Side-chain changes in a minibinder against an LPS-assembly lipoprotein

The starting design is a 68-residue minibinder with three helices, modelled with its second helix lying against an LPS-assembly lipoprotein from Rhodobacterales.

Target sequence: MSSFNRRTLMLSLAALSACGFTPAYGPDGPAKGLRGQIQVDAPTDRNGFDFVRRLEERLGRADAAQYKLSYTLNLSEDDLAITPAQEITRYNVLGTAQFTLQNVGTGEIVTSGTVSNFTSYSATGTTVSTQTAKRAAYARLMIILADQITTRLIGTSGAWMK

Starting binder sequence: DILLYYFIKYLIERLKEIREEQKKNGEYDENFIDKNDIEFAEYNLELVGKGSKKAAEVALKFIAEILQ

The two are predicted to dock like this:
């Protein structure tokens, strides 16, 4: 009884030790100096709002931003998602986000790129359940794309952040 | 632009009232006003308060689309 609890605790500690953690006083994780340094362009529609809100959650709200993040969202639905057993019972929501990060003081584009992903929703069930699933799929996609951009910016920040 | 700010604020309060009635009546169809719709409208209202005419256009268009 107690040995099982001890083993579970020990396994948890071993997992932490095996991961190669960043010391509290060593070089900070790549995101520490980044937080609050990026101003994201204001969204003009609901999908953009979900996207920007997630970016701001991850990157922090800028107070005196040194960088400006611009983006273009391109969203579509795949009308060829067909199962072998049924006609169309599922739709893919496809998204591409192009982004540029510009140093505000110099005007230099310090990094740019494109991220893409998809989510899906079921077209089975009632009209209400399908609309709810569709809205959720778009919202999840915005979060995925924002997270991909955030990870890219953090991962490359050693090369462009000064 | 003070009048525009309070007009948009009034419209947002109307959206909240409609949403509460939709919830009370169980009306979760395609016309349902979800929480994030309200949050987006309020985000733009904040920018209107800071003088953004673009945010006013965005808010009014969005609210009109919801009430359509």
């Amino acid at each position: 009884m107690s040995s099982f609890n001890r083993r579970t605790l020990m396994l948890s500690l071993a997992a932490l030790s095996a991961c190669g953690f960043t010391p509290a006083y060593g070089p900070d994780g790549p995101a520490k100096g980044l937080r609050g340094q990026i101003q994201v362009d204001a969204p003009t529609d609901r999908n953009g709002f979900d996207f920007v809100r997630r970016l701001e959650e991850r990157l922090g709200r800028a107070d005196a931003a040194q960088y400006k993040l611009s983006y273009t969202l391109n969203l579509s639905e795949d009308d060829l998602a067909i199962t072998p057993a049924q006609e169309i019972t599922r739709y893919n929501v496809l998204g591409t986000a192009q982004f540029t990060l510009q140093n505000v003081g110099t005007g230099e584009i310090v990094t740019s790129g494109t991220v893409s992903n998809f989510t899906s929703y079921s077209a089975t069930g009632t009209t209400v359940s399908t609309q709810t699933a569709k809205r959720a799929a778009y919202a999840r996609l915005m979060i995925i794309l924002a997270d991909q951009i955030t990870t890219r910016l953090i991962g490359t920040s050693g090369a462009w952040m000064k | 632009d003070i009048l525009l700010y309070y007009f948009i604020k009034y419209l947002i309060e109307r959206l909240k009232e409609i949403r509460e009635e939709q919830k009370k009546n169980g009306e979760y169809d395609e016309n349902f006003i979800d929480k994030n719709d309200i949050e987006f409208a309020e985000y733009n209202l904040e920018l209107v308060g800071k003088g953004s005419k673009k945010a006013a256009e965005v808010a009014l268009k969005f609210i009109a689309e919801i009430l359509q």

On that helix, binder Glu39, Phe40 and Tyr43 gather around target Phe49. Phe40 also meets target Asp45 and Arg46, and Tyr43 rests on target Pro43. Binder Asp34 and Asp37 form salt bridges with target Arg46, while target Arg53 makes a salt bridge with binder Glu39 and a hydrogen bond with binder Asn36. Farther out, binder Glu30 lies against target Gln131, binder Val58 against target Thr44, and binder Lys50 near the like charge of target Arg61.

All structures and effects on binding described here come from computation, not experiment.

Q: With the starting design as the reference, what does methionine in place of binder Asn44 do?

A: Predicted affinity is much higher, and this variant becomes the reference. The asparagine, on helix 2, has no lasting partner on the target, whereas methionine lies against target Pro43. Its flexible, nonpolar side chain plausibly suits the proline ring. The binder also shifts, so that its Tyr43 touches and hydrogen-bonds to target Glu56 and its Glu30 leaves target Gln131.

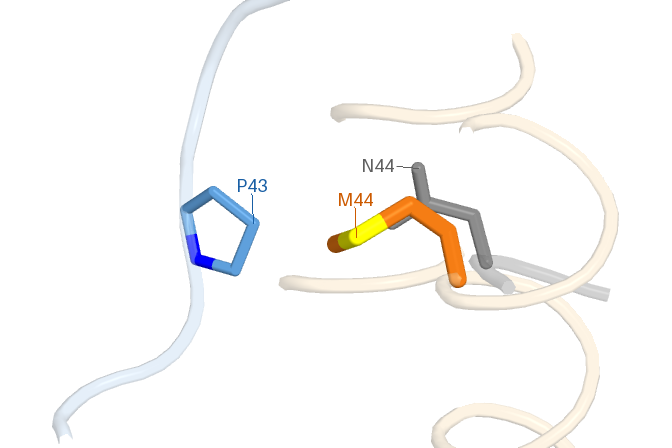
Methionine in place of binder Asn44 beside target Pro43, with the old side chain gray, the new one orange and the target blue. Only one of the repeated predictions is pictured each time, with dashes for its possible hydrogen bonds; the text follows the consensus of the predictions, so the two can differ.

Q: How does the binder fare with leucine in place of Phe40 and glutamine in place of Glu46, both on helix 2?

A: It ranks far lower, so the reference stays. There, Phe40 nestles among target Asp45, Arg46 and Phe49, and binder Glu46 pairs with target Arg61. The variant cannot be placed reliably on the target. Losing the broad aromatic ring, the negative charge or both could be responsible.

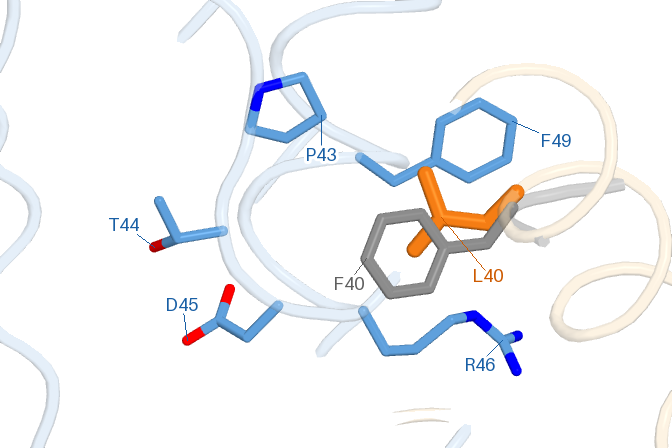
Leucine in place of binder Phe40, overlaid on the reference pose, with target Pro43, Thr44, Asp45, Arg46 and Phe49.

Q: What follows from serine in place of binder Asp34 together with aspartate in place of binder Glu46?

A: The pair is predicted to be deleterious and is not kept. In the reference, loop residue Asp34 bridges target Arg46 and Arg135, but serine only grazes Arg46. Aspartate at binder position 46 keeps its charge yet scarcely reaches target Arg61. Binder Asn36 gains contacts with target Arg46, Phe49 and Asp50, apparently too little to offset the lost salt bridges.

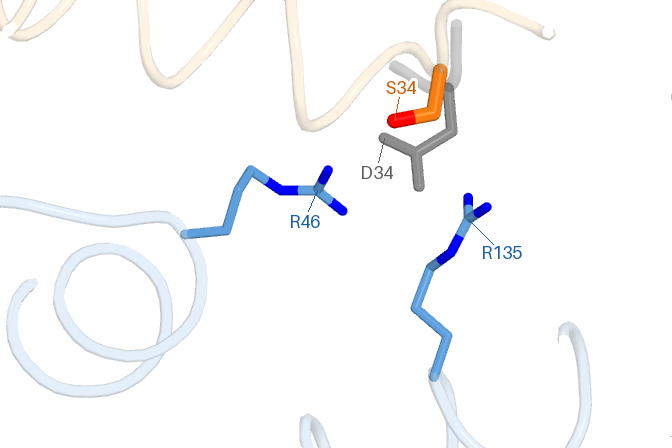
Serine in place of binder Asp34, with target Arg46 and Arg135.

Q: What about methionine in place of Leu47 on binder helix 2, with alanine in place of Lys54 on helix 3?

A: These changes are expected to hurt greatly, and both are dropped. Leu47 only brushes target Ala42, as Lys54 does target Thr44, yet the variant has no dependable binding position. Such light contacts do not explain so large an effect.

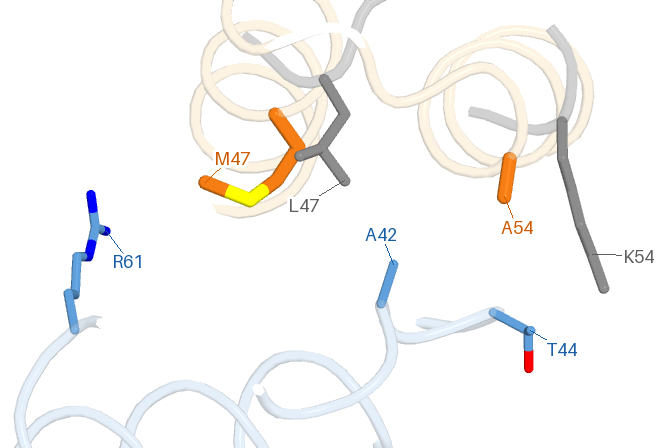
Methionine in place of binder Leu47 and alanine in place of binder Lys54, with target Ala42, Thr44 and Arg61.

Q: How does leucine in place of binder Glu30, in the loop before helix 2, compare?

A: It ranks higher and joins Met44 in the reference. The glutamate's link to the target is a backbone hydrogen bond with Arg135. Leucine instead settles against target Thr127, Val128 and Gln131. The methyl groups of threonine and valine probably make this patch more welcoming to a nonpolar side chain than to a charged one.

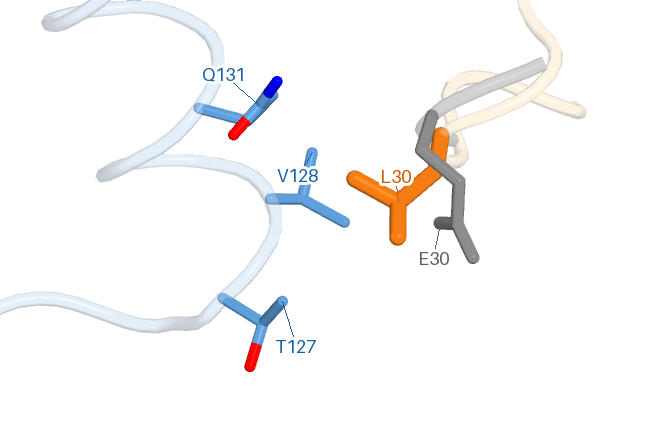
Leucine in place of binder Glu30, with target Thr127, Val128 and Gln131.

Q: What happens with glutamate in place of binder Asp34 and aspartate in place of binder Glu39?

A: The combination is predicted to be beneficial, and both changes are carried forward. In the Leu30 reference, Asp34 pairs only with target Arg46, while the longer glutamate reaches target Arg135 too. On helix 2, Asp39 preserves the contact with target Phe49 and the salt bridge to target Arg53. The added bridge is a plausible cause, but neither change is tested alone.

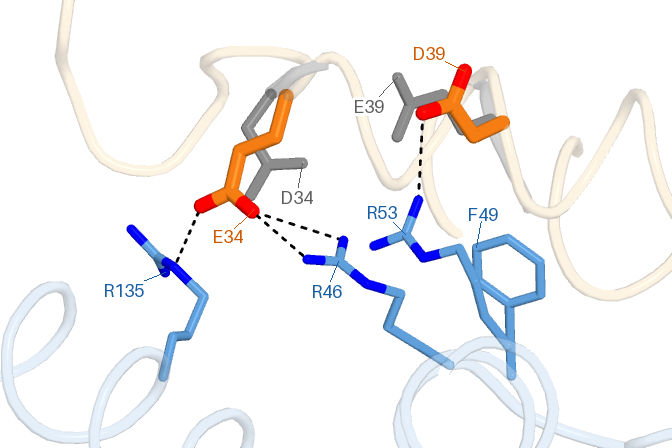
Glutamate in place of binder Asp34 and aspartate in place of binder Glu39, with target Arg46, Phe49, Arg53 and Arg135.

Q: What is the effect of glycine in place of binder Asp29?

A: It is predicted to be neutral, and the reference keeps aspartate. Either residue at this loop position merely skims target Val128, which suggests that the side chain adds little to the interface.

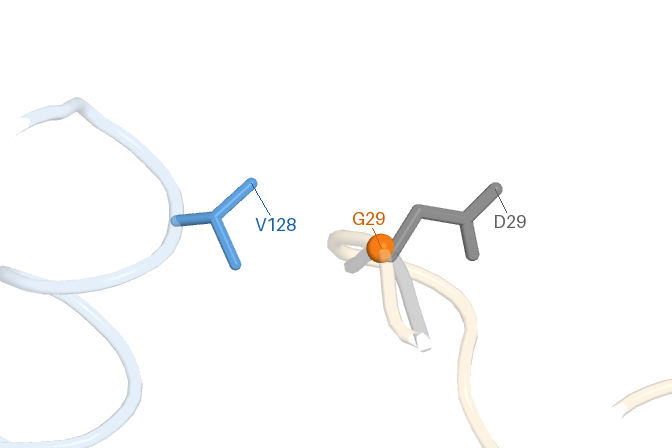
Glycine in place of binder Asp29, with target Val128.

Q: Where does histidine in place of binder Leu3 rank?

A: It ranks about level with the reference and is not adopted. The position is on helix 1, where neither side chain keeps in touch with the target, so there is no evident contact to gain or lose.

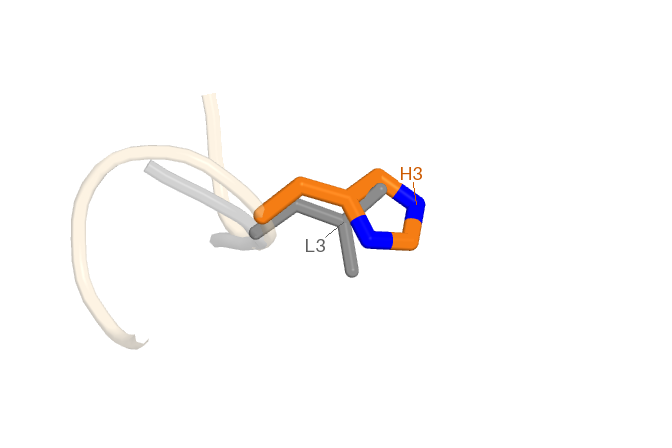
Histidine in place of binder Leu3, with no target residue near enough to draw.

Q: What does leucine in place of binder Val58, on helix 3, do?

A: Predicted affinity is much lower, and valine stays. Both residues lie against target Thr44, but in the variant binder Tyr43 no longer rests on target Glu56. The larger, differently branched leucine may disturb how the binder sits, though the contacts explain the size of the loss only poorly.

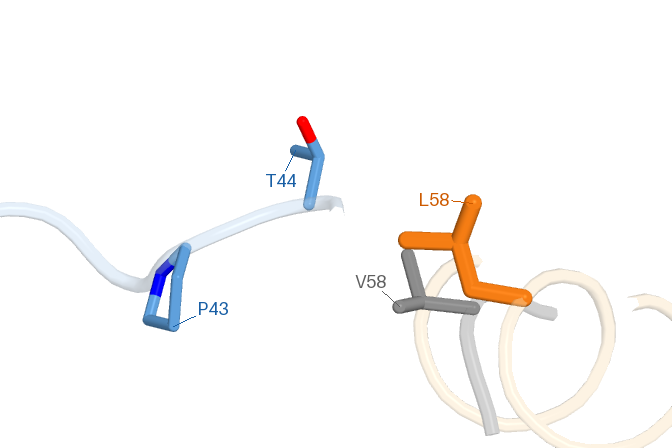
Leucine in place of binder Val58, with target Pro43 and Thr44.

Q: How does the design respond to isoleucine in place of binder Asp39?

A: The change is predicted to be strongly deleterious and is discarded. Isoleucine still touches target Phe49 but has no charge to pair with target Arg53. The salt bridge from binder Glu34 to target Arg46 also disappears. Nonpolar contact alone seems insufficient at this position.

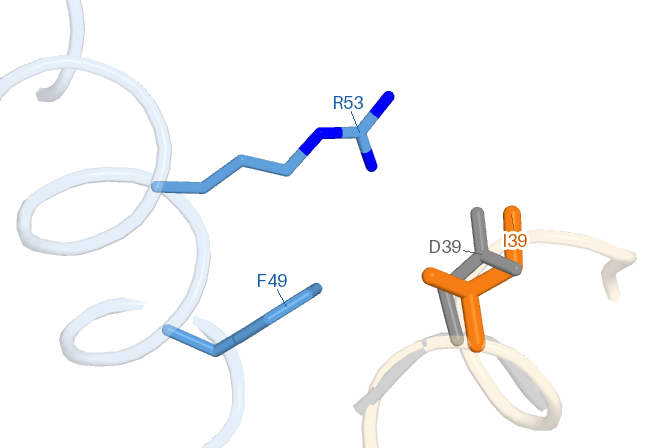
Isoleucine in place of binder Asp39, with target Phe49 and Arg53.

Q: What is the result of tyrosine in place of binder Asp39?

A: The variant ranks lower than the reference, which keeps aspartate. Tyrosine holds the contact with target Phe49 and gives up the bridge to target Arg53, while binder Leu30 gains a backbone hydrogen bond with target Arg135. The penalty is milder than with isoleucine, but both results point to the value of an acid here.

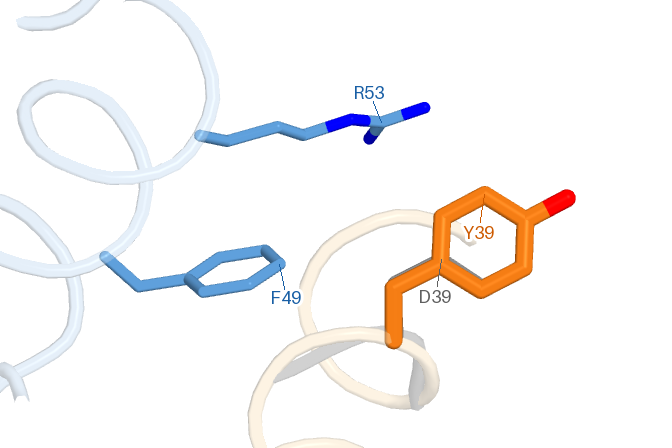
Tyrosine in place of binder Asp39, with target Phe49 and Arg53.

Q: What if histidine in place of binder Leu3 is combined with aspartate in place of binder Glu27?

A: Predicted affinity is essentially unchanged, and neither change is retained. Position 3 on helix 1 and position 27 in the loop lack persistent target contacts both before and after, which fits a neutral result.

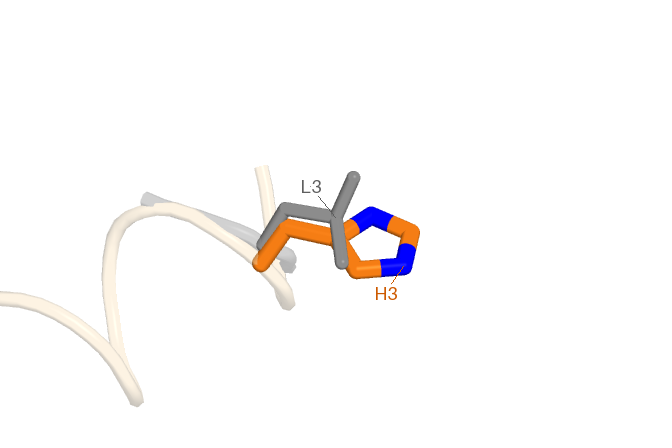
Histidine in place of binder Leu3, with no target residue within drawing range.

Q: How do histidine in place of binder Tyr43 and lysine in place of binder Glu46 fare together?

A: They are expected to hurt badly, and the reference stands. Histidine still meets target Pro43 and Phe49 and hydrogen-bonds to the proline's backbone, but it loses tyrosine's hold on target Glu56. Lysine reverses the charge that pairs with target Arg61 and finds no stable partner. The binder shifts, and its Glu34 parts from target Arg46 and Arg135. Binder Leu30 trades target Gln131 for Ser129 and Thr132, and binder Met44 picks up target Thr44. The lost polar contacts probably outweigh these gains, though neither change can be singled out.

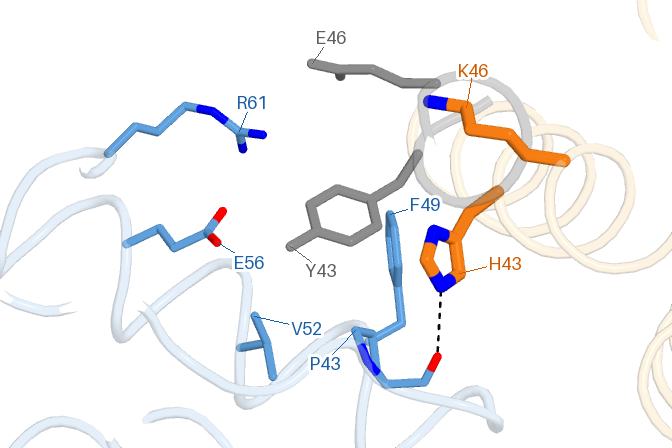
Histidine in place of binder Tyr43 and lysine in place of binder Glu46, with target Pro43, Phe49, Val52, Glu56 and Arg61.

Q: What comes of glutamine in place of binder Val58?

A: This variant ranks far lower and is set aside. Valine sits against target Thr44, whereas glutamine leaves the binder's placement uncertain. Since both nonpolar leucine and polar glutamine do poorly, the site may need valine's compact shape.

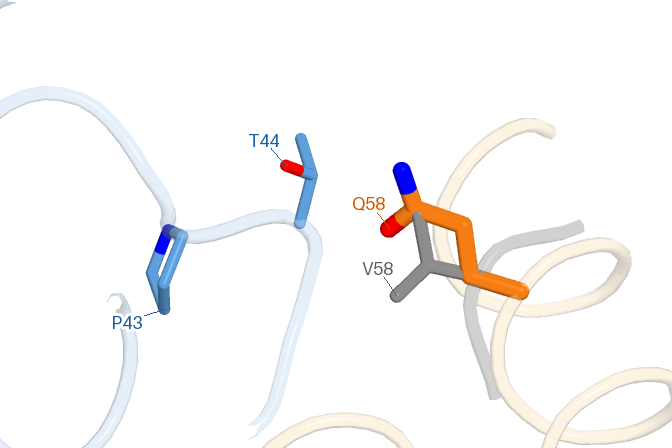
Glutamine in place of binder Val58, with target Pro43 and Thr44.

Q: What does valine in place of both binder Phe40 and binder Met44 do?

A: Predicted affinity is far lower, so both changes are left behind. In the reference, Phe40 spans target Pro43, Asp45, Arg46 and Phe49, with Met44 also on the proline. No trustworthy arrangement emerges for the variant. Valine may be too short to cover this surface, and it is also less favorable in a helix, but the share of each change is unknown.

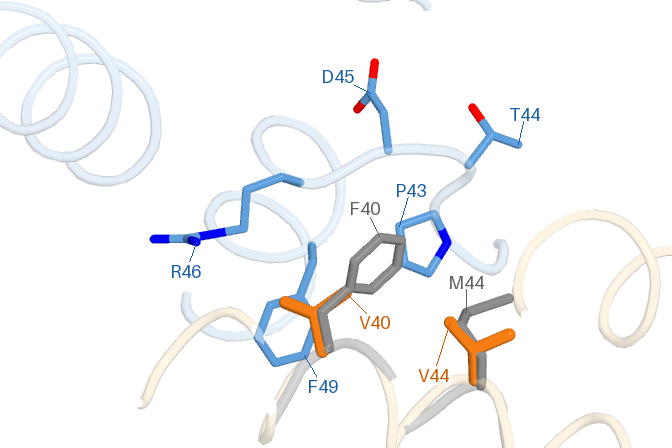
Valine in place of binder Phe40 and Met44, overlaid on the reference pose, with target Pro43, Thr44, Asp45, Arg46 and Phe49.

Q: How does tryptophan in place of binder Tyr43 compare?

A: It is predicted to be highly deleterious, and tyrosine remains. Tyrosine fits against target Pro43, Phe49 and Glu56 and hydrogen-bonds to that glutamate. With tryptophan, the modelled complex is too uncertain to read. The bulkier ring system may not fit, and it lacks tyrosine's hydroxyl.

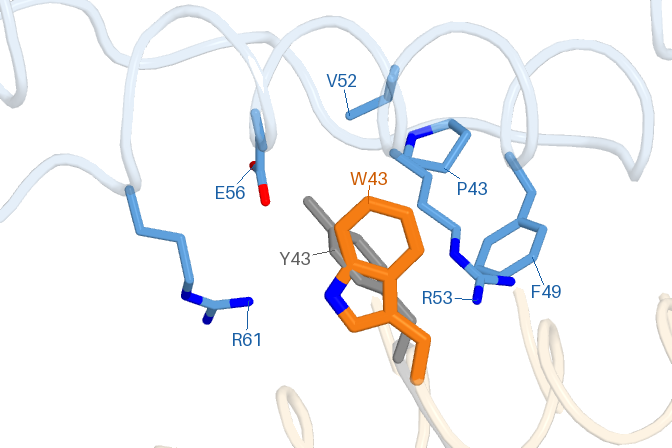
Tryptophan in place of binder Tyr43, with target Pro43, Phe49, Val52, Arg53, Glu56 and Arg61.

The best design overall carries leucine in place of Glu30, glutamate in place of Asp34, aspartate in place of Glu39 and methionine in place of Asn44. It ranks far higher than the starting design, and its interface is predicted with confidence.

Final binder sequence: DILLYYFIKYLIERLKEIREEQKKNGEYDLNFIEKNDIDFAEYMLELVGKGSKKAAEVALKFIAEILQ

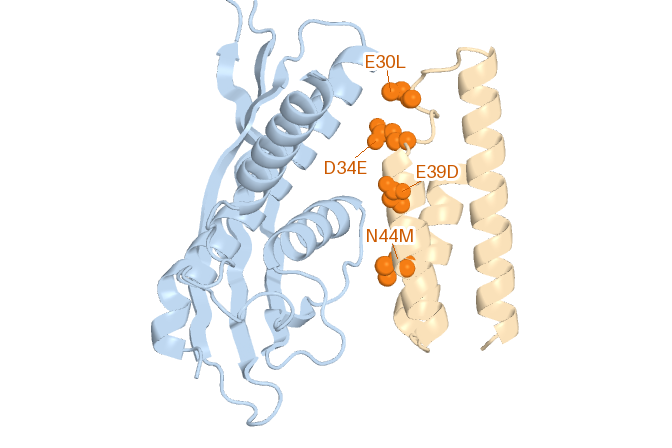
The whole final complex, with the target pale blue, the binder pale orange and the side chains that differ from the start as orange spheres.

The predictions favor a binder that covers target Pro43 and Phe49 with large side chains from helix 2: phenylalanine at 40, methionine at 44, and at 43 a tyrosine that also hydrogen-bonds to target Glu56. Flanking these, they favor a compact valine at binder position 58 against target Thr44, and leucine at binder position 30 against target Val128 and Gln131.

Around this core, the favored design meets the target's arginines with acids. Binder Glu34 pairs with target Arg46 and Arg135, binder Asp39 with target Arg53, and binder Glu46 with target Arg61. Binder Asn36 and Asp37 add polar contacts but are never varied, and the evidence for binder positions 34, 40 and 46 comes only from paired changes.

On the binder, the predictions argue against removing the acids at 34, 39 and 46, shrinking the core side chains, enlarging Tyr43 or Val58, and combining methionine at 47 with alanine at 54. The changes tried at binder positions 3, 27 and 29, which have little or no contact with the target, are expected to make little difference.